Recognition of a SUKH-4 family immunity protein by a nanobody

The starting design was a 121-residue nanobody that lay across a largely helical face of a SUKH-4 family immunity protein from Streptomycetaceae and reached an adjoining loop. All structures were modeled, and every effect on binding described here is a prediction, not a measurement.

Target sequence: MIAVQREGQESGSLWAVHPRTGSGRFVNSSLSAYLRSLLLVAEARPAMVGLDPLAAGTAVAGLQEALVAVDPAVFRSESAWWSVLVEQLWHGLL

Starting nanobody: QVQLVESGGGLVQAGGSLRLSCAASGFTVSRAAMHWYRQAPGKEREWVAAIFPATGGIHYADSVKGRFTISRDNAKNTVYLQMNSLKPEDTAVYYCNVYGYSEDYRYFHYWGQGTQVTVSS

Predicted structure:
Amino acid sequence: MIAVQREGQESGSLWAVHPRTGSGRFVNSSLSAYLRSLLLVAEARPAMVGLDPLAAGTAVAGLQEALVAVDPAVFRSESAWWSVLVEQLWHGLL
Amino acid sequence: QVQLVESGGGLVQAGGSLRLSCAASGFTVSRAAMHWYRQAPGKEREWVAAIFPATGGIHYADSVKGRFTISRDNAKNTVYLQMNSLKPEDTAVYYCNVYGYSEDYRYFHYWGQGTQVTVSS
Repeated sequence: MIAVQREGQESGSLWAVHPRTGSGRFVNSSLSAYLRSLLLVAEARPAMVGLDPLAAGTAVAGLQEALVAVDPAVFRSESAWWSVLVEQLWHGLL
Repeated sequence: QVQLVESGGGLVQAGGSLRLSCAASGFTVSRAAMHWYRQAPGKEREWVAAIFPATGGIHYADSVKGRFTISRDNAKNTVYLQMNSLKPEDTAVYYCNVYGYSEDYRYFHYWGQGTQVTVSS
């Protein structure tokens, strides 16, 4: 479940919260950054279909740059939501 | 074979500067997404900066903007992190990191061994 943090230094940030443990993974600095990031992925994925692996890798790197441009905190840690998703995109190109 | 070797760490007083190097082999740095991360004791690795392929841009974590500069020397196949105005909270092991595909279509994701940076007050 994705939730907005309402208090503290990171008020307004989005977290993916495990429903049973309550542990969270950082998603984005704001809801608007999340929505923009989703649009970037939606725009990029159709263009990746049918590319050879080197061209696809270049496209994934371009998507990573676009995500960082929207939200400099997007890859703040290895466990961050977008860090895990980008790793999956790299693996899925084969 | 992909290899990343960091160097340039050390002990420095707060307000000082260090330049880290990440020498790469087995791939061309200008064609890869190159990142710097750091890890303080007891913490997960934290992203610091990235330099993206060829005409791509350069990006920094908010905590280091204006103080750190990432750069690339294509002739030496090396990425640098110039760290100025260092603070005790910058103390960490610094790692370079790469994502890419080889010409034989193998995904690779490598971390260097890391270089220790210690900033004393």

Residues are numbered sequentially along each chain, without an antibody numbering scheme. In CDR2, F52 rested on the target's Q64 and E65, and H59 hydrogen-bonded to E65. In CDR3, Y99, Y101 and Y107 gathered around the target's W90, while Y107 and H109 hydrogen-bonded to its E87. Framework residues E44, R45, W47 and W111 met the target loop from F75 to S79. Each mutant carried one mutation in the nanobody and was compared with the parent, the best design up to that point.

F52L, in CDR2, was predicted to be severely damaging. The phenylalanine had lain against the target's Q64 and E65, whereas the leucine mutant could not be placed on the target with confidence. Leucine is also hydrophobic, so the result suggested a need for the broad, flat ring itself.

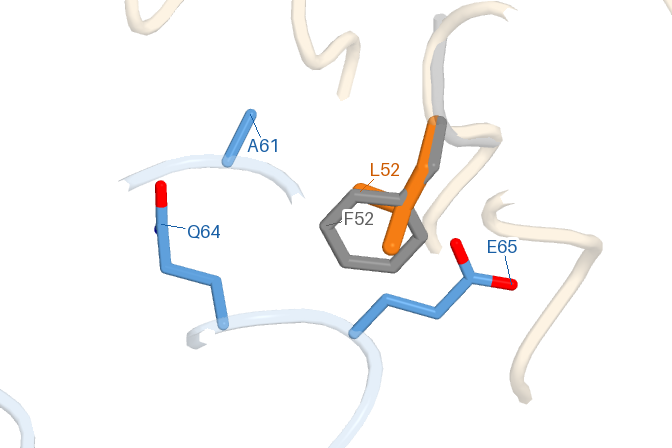
F52L laid onto the parent's pose near target A61, Q64 and E65, with the old side chain gray, the new one orange and target residues blue. Here and below, any dashes link polar atoms that lie close in one sampled model; the discussion ignores those that don't recur across predictions.

Y105R, in CDR3, was predicted to be beneficial, and this mutant became the parent. Arginine leaned on the target's P53 as tyrosine had. Elsewhere, the nanobody's F52 reached target V68, and its E44 gained a hydrogen bond to the backbone of target S79. Added positive charge may have suited this acidic face, but no new salt bridge explained the gain.

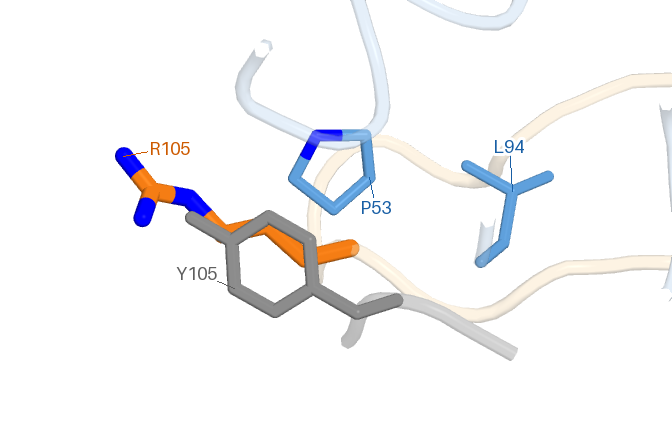
Y105R with target P53 and L94.

The CDR2 mutation G57N was predicted to destabilize the complex. Glycine had only grazed the target's E65, while asparagine packed against it and formed a hydrogen bond. The added contact did not account for the loss, and the parent was kept.

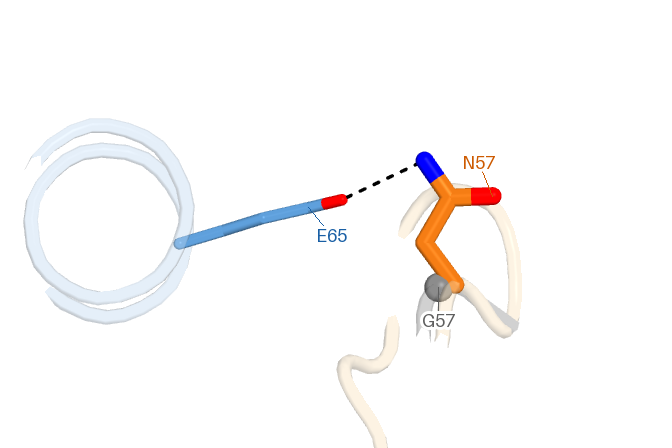
G57N beside target E65.

For Y107R, in CDR3, predicted affinity was higher. Tyrosine had rested on the target's W90 and L94. Arginine still packed on W90 and also hydrogen-bonded to its backbone, a plausible advantage of a long side chain tipped with donors. The nanobody's R45 gained a salt bridge to target E78, and Y99 and Y101 gained packing on target Q64 and L54 respectively, although R105 left P53. The mutation was carried forward.

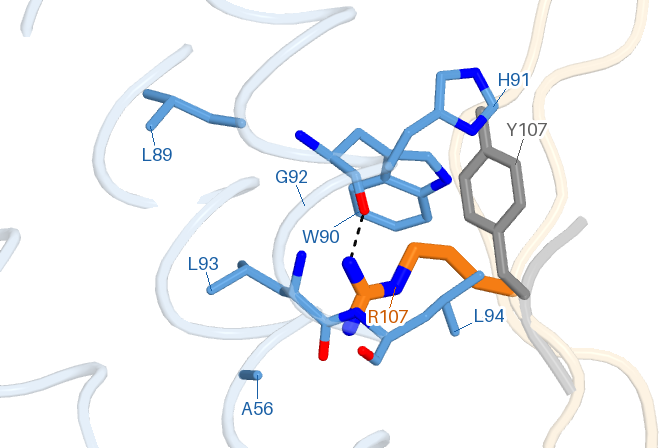
Y107R among target A56 and the stretch from L89 to L94, including W90.

The Y99E mutant was predicted to bind worse. This CDR3 tyrosine had packed on the target's Q64 and W90 and hydrogen-bonded to E87. Glutamate packed on and hydrogen-bonded to W90, but brought its negative charge close to E87, which was probably repulsive. The nanobody's R107 gained a salt bridge to E87, while both R107 and F108 lost their hydrogen bonds to W90.

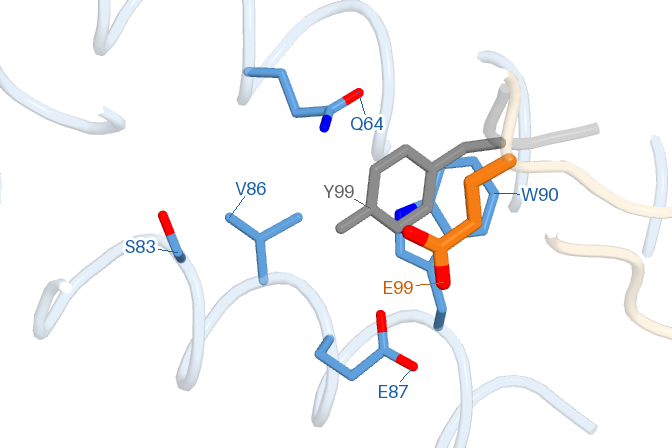
Y99E with target Q64, S83, V86, E87 and W90.

G56P, in CDR2, was predicted to be neutral and was not retained. Proline, like glycine, scarcely reached the target's E65, and the hydrogen bond from the nanobody's E44 to the S79 backbone disappeared. This peripheral position apparently accepted a more rigid backbone without profiting from it.

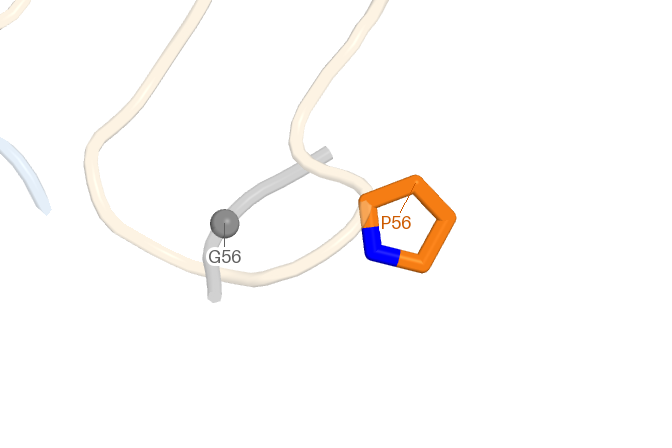
G56P with the parent laid onto the mutant's pose and no target residue near enough to be drawn.

R107G was predicted to be deleterious. Without a side chain, the position lost its packing on the target's W90 and its hydrogen bond to that residue's backbone, and only brushed W90 and L94. The more distant E44 bond to the S79 backbone went too. The earlier gain at position 107 therefore seemed to come from arginine itself, and not merely from removing tyrosine.

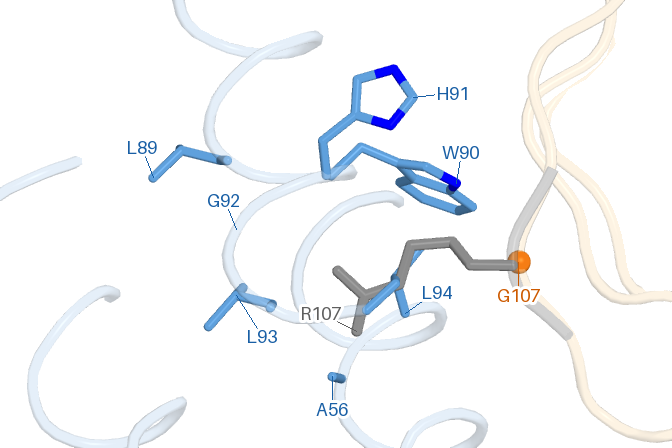
R107G near target A56 and residues L89 to L94, including W90.

With F52R, predicted affinity was far lower. The ring had covered the target's Q64, E65 and V68, and the arginine mutant yielded no reliable pose. A positive charge near E65 evidently could not stand in for aromatic packing.

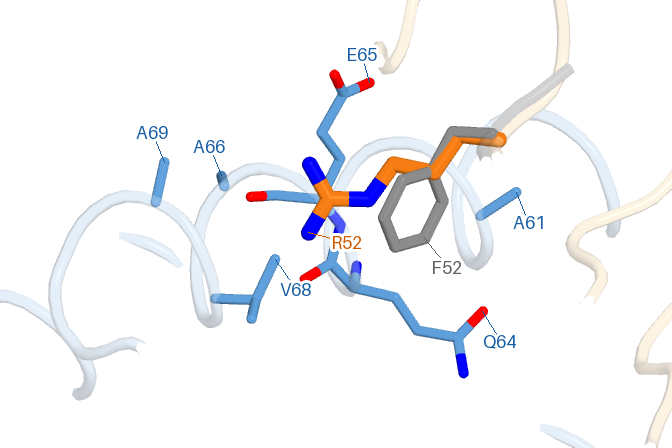
F52R laid onto the parent's pose near target A61, Q64, E65, A66, V68 and A69.

G57R was predicted to be tolerated, with no clear gain, so glycine stayed. In this comparison the glycine backbone hydrogen-bonded to the target's E65, whereas arginine packed on E65 and formed a salt bridge. Charge pairing may have just repaid a cost of adding a side chain here, which asparagine's neutral hydrogen bond had not.

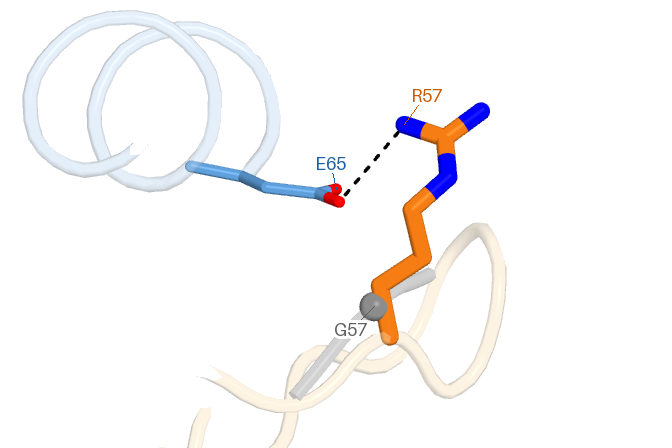
G57R beside target E65.

Y101F, in CDR3, was predicted to be advantageous and gave the new parent. Both rings packed against the target's L54, G57 and W90, so the contacts alone did not distinguish them. Removing the hydroxyl probably suited this nonpolar patch, since covering a polar group without giving it a partner carries a cost.

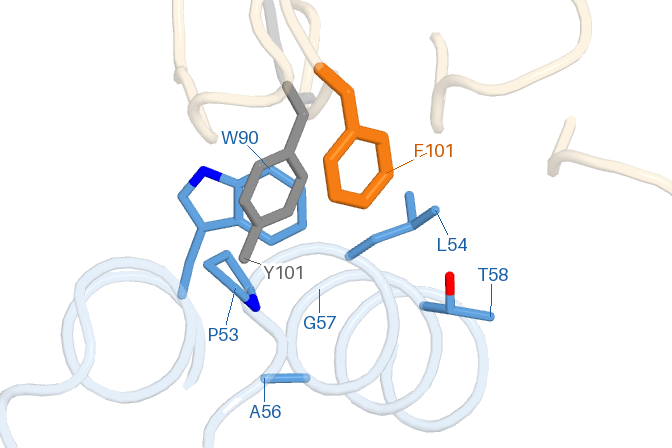
Y101F among target P53, L54, A56, G57, T58 and W90.

Predicted affinity was lower for G100I, also in CDR3. Isoleucine made no more than glycine's glancing contact with the target's W90. Around it, the nanobody's F101 moved from target L54 to P53 and L93, and R107 lost its hold on W90. The branched residue seemed to reshape the loop at its neighbors' expense, and a new backbone hydrogen bond between the nanobody's R45 and target E78 did not compensate.

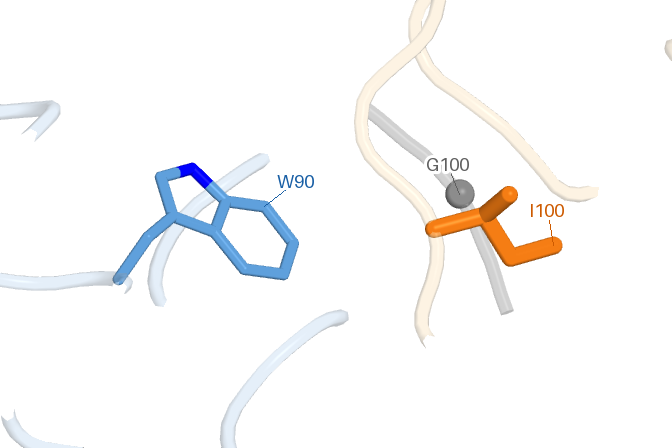
G100I near target W90.

Y99R was predicted to destabilize the complex greatly. Arginine formed a salt bridge with the target's E87 and still touched W90, but lacked tyrosine's packing on Q64 and V86. Since the opposite charge had also fared poorly, the site appeared to depend more on the fit of the ring than on charge.

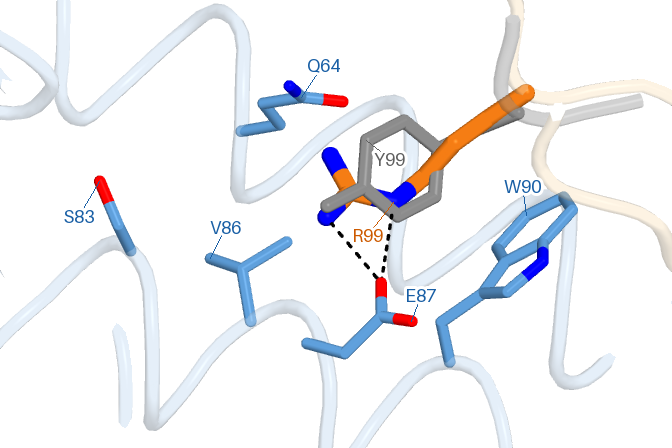
Y99R with target Q64, S83, V86, E87 and W90.

The CDR3 mutant H109N was predicted to bind much worse. Histidine had both packed on and hydrogen-bonded to the target's E87, which the shorter asparagine hardly reached. The nanobody's Y99 also lost its bond to E87 and its contact with Q64, and F52 left V68, although F101 and R105 gained contact with target P53. Histidine thus seemed to steady a wider network.

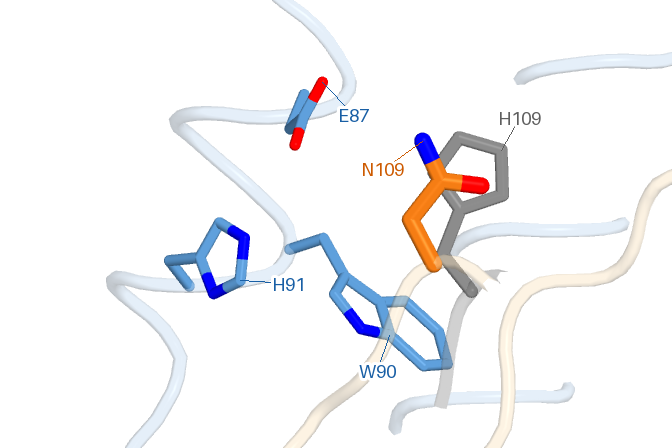
H109N with target E87, W90 and H91.

G57Y was predicted to be strongly deleterious. Tyrosine packed on the target's E65, which glycine had only skimmed, but the nanobody's H59 lost its grip on E65 and W47 lost V68. New contacts, including a hydrogen bond from the nanobody's T55 to E65, did not offset this. A rigid ring probably crowded the site in a way that flexible arginine had avoided.

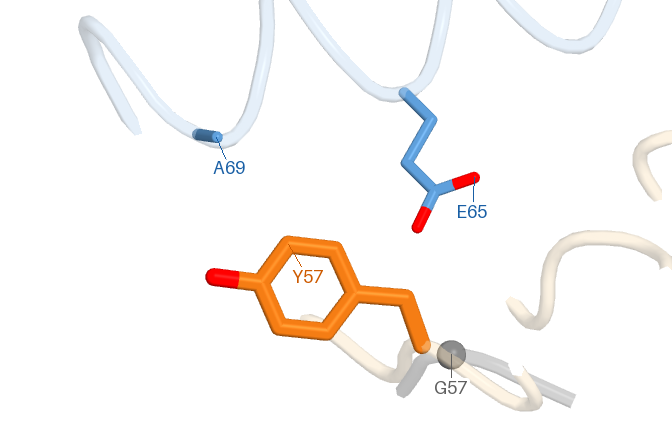
G57Y near target E65 and A69.

F52E was predicted to be damaging. Glutamate left the patch formed by the target's Q64, E65 and V68 and settled on T58 as the whole nanobody shifted. New contacts formed with target G57, A61 and Q64, while framework contacts with F75, S77 and S79 were lost. Repulsion from E65 may have contributed, but loss of the ring was common to all the substitutions at this position.

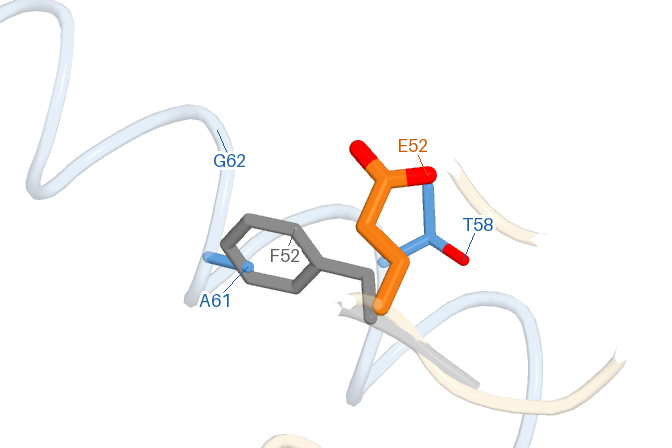
F52E near target T58, A61 and G62, with the parent laid onto the mutant's pose.

For Y99L, predicted affinity was lower. Leucine made only faint contact with the target's V60, Q64 and W90 and could not replace tyrosine's hydrogen bond to E87. The nanobody's H59 also lost E65, and R107 lost its bond to the W90 backbone. Hydrophobic character without tyrosine's reach and hydroxyl appeared insufficient.

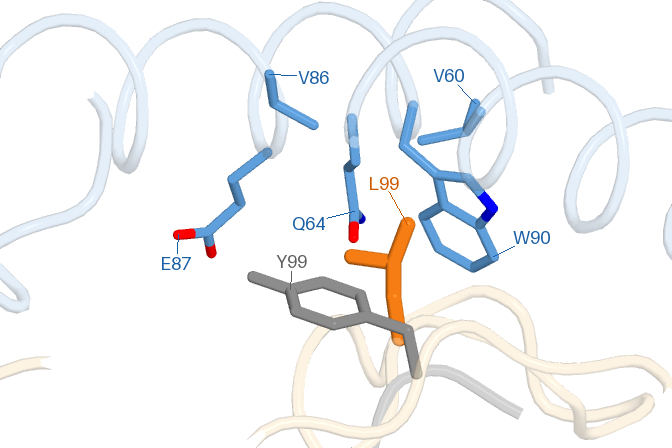
Y99L with target V60, Q64, V86, E87 and W90.

The F101P mutant was predicted to bind far worse. Proline kept contact with the target's L54 but no longer reached its G57 or W90. The hydrogen bonds from the nanobody's H59 to E65 and from Y99 to E87 were lost as well. A smaller surface and a constrained backbone could both have been responsible.

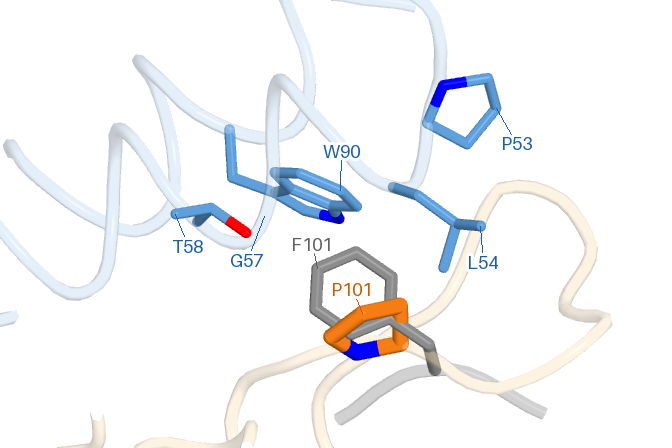
F101P among target P53, L54, G57, T58 and W90.

T55D, in CDR2, was predicted to be highly damaging. Threonine had made no consistent contact with the target, yet the aspartate mutant had no dependable pose. Contacts could not explain this, although a negative charge near the target's E65 or an altered loop conformation were possible causes.

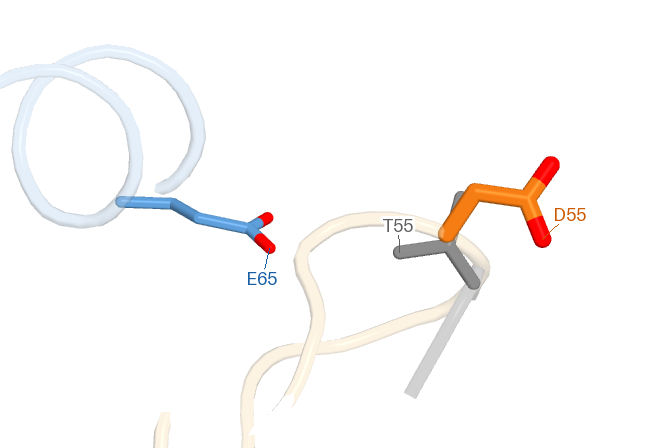
T55D laid onto the parent's pose near target E65.

F108Y, in CDR3, was predicted to destabilize the complex. Both residues made a hydrogen bond to the target's W90 through their own backbone, and the added hydroxyl found no target partner. The nanobody's A33 and F101 even gained contact with target A61 and P53 respectively, so the contacts left the loss unexplained.

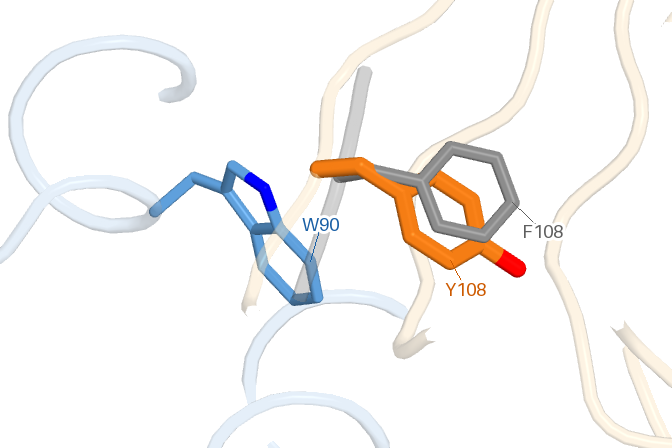
F108Y near target W90.

The best design overall combined Y105R, Y107R and Y101F. It had a confidently modeled interface and was predicted to bind far better than the starting nanobody.

Final nanobody: QVQLVESGGGLVQAGGSLRLSCAASGFTVSRAAMHWYRQAPGKEREWVAAIFPATGGIHYADSVKGRFTISRDNAKNTVYLQMNSLKPEDTAVYYCNVYGFSEDRRRFHYWGQGTQVTVSS

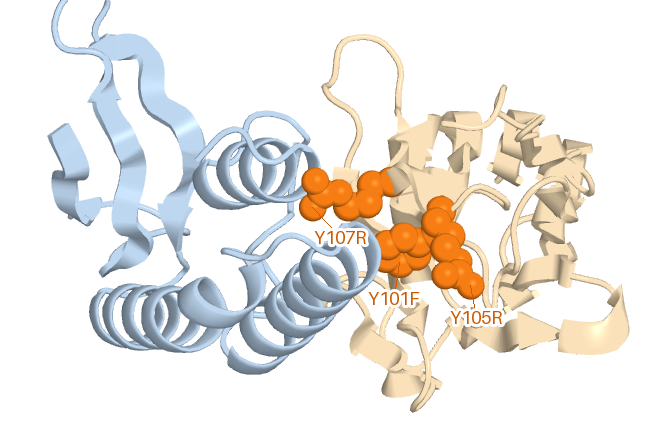
The whole final complex, with the target pale blue, the nanobody pale orange and the side chains that differ from the start as orange spheres.

The predictions favored a binder that surrounded the target's W90 and engaged its E87. This meant tyrosine at nanobody position 99 for both packing and a hydrogen bond, phenylalanine at 101 for the nonpolar patch, arginine at 107 to reach the W90 backbone, phenylalanine at 108, and histidine at 109 against E87. Arginine was preferred to tyrosine at 105, though it made no steady target contact in the final model. On the CDR2 side, the target's Q64, E65 and V68 called for the ring of F52. The nanobody's H59 bond to E65 and the framework contacts with the loop from F75 to S79 completed the interface, but those residues were never mutated.

The same predictions argued against replacing the rings at 52, 99, 101 and 109 with nonaromatic residues, placing acidic side chains near the target's E65 or E87, and adding bulk at nanobody G100 or, arginine aside, at G57. A new hydrogen bond or salt bridge was not enough by itself, and the favored mutations left the central packing intact.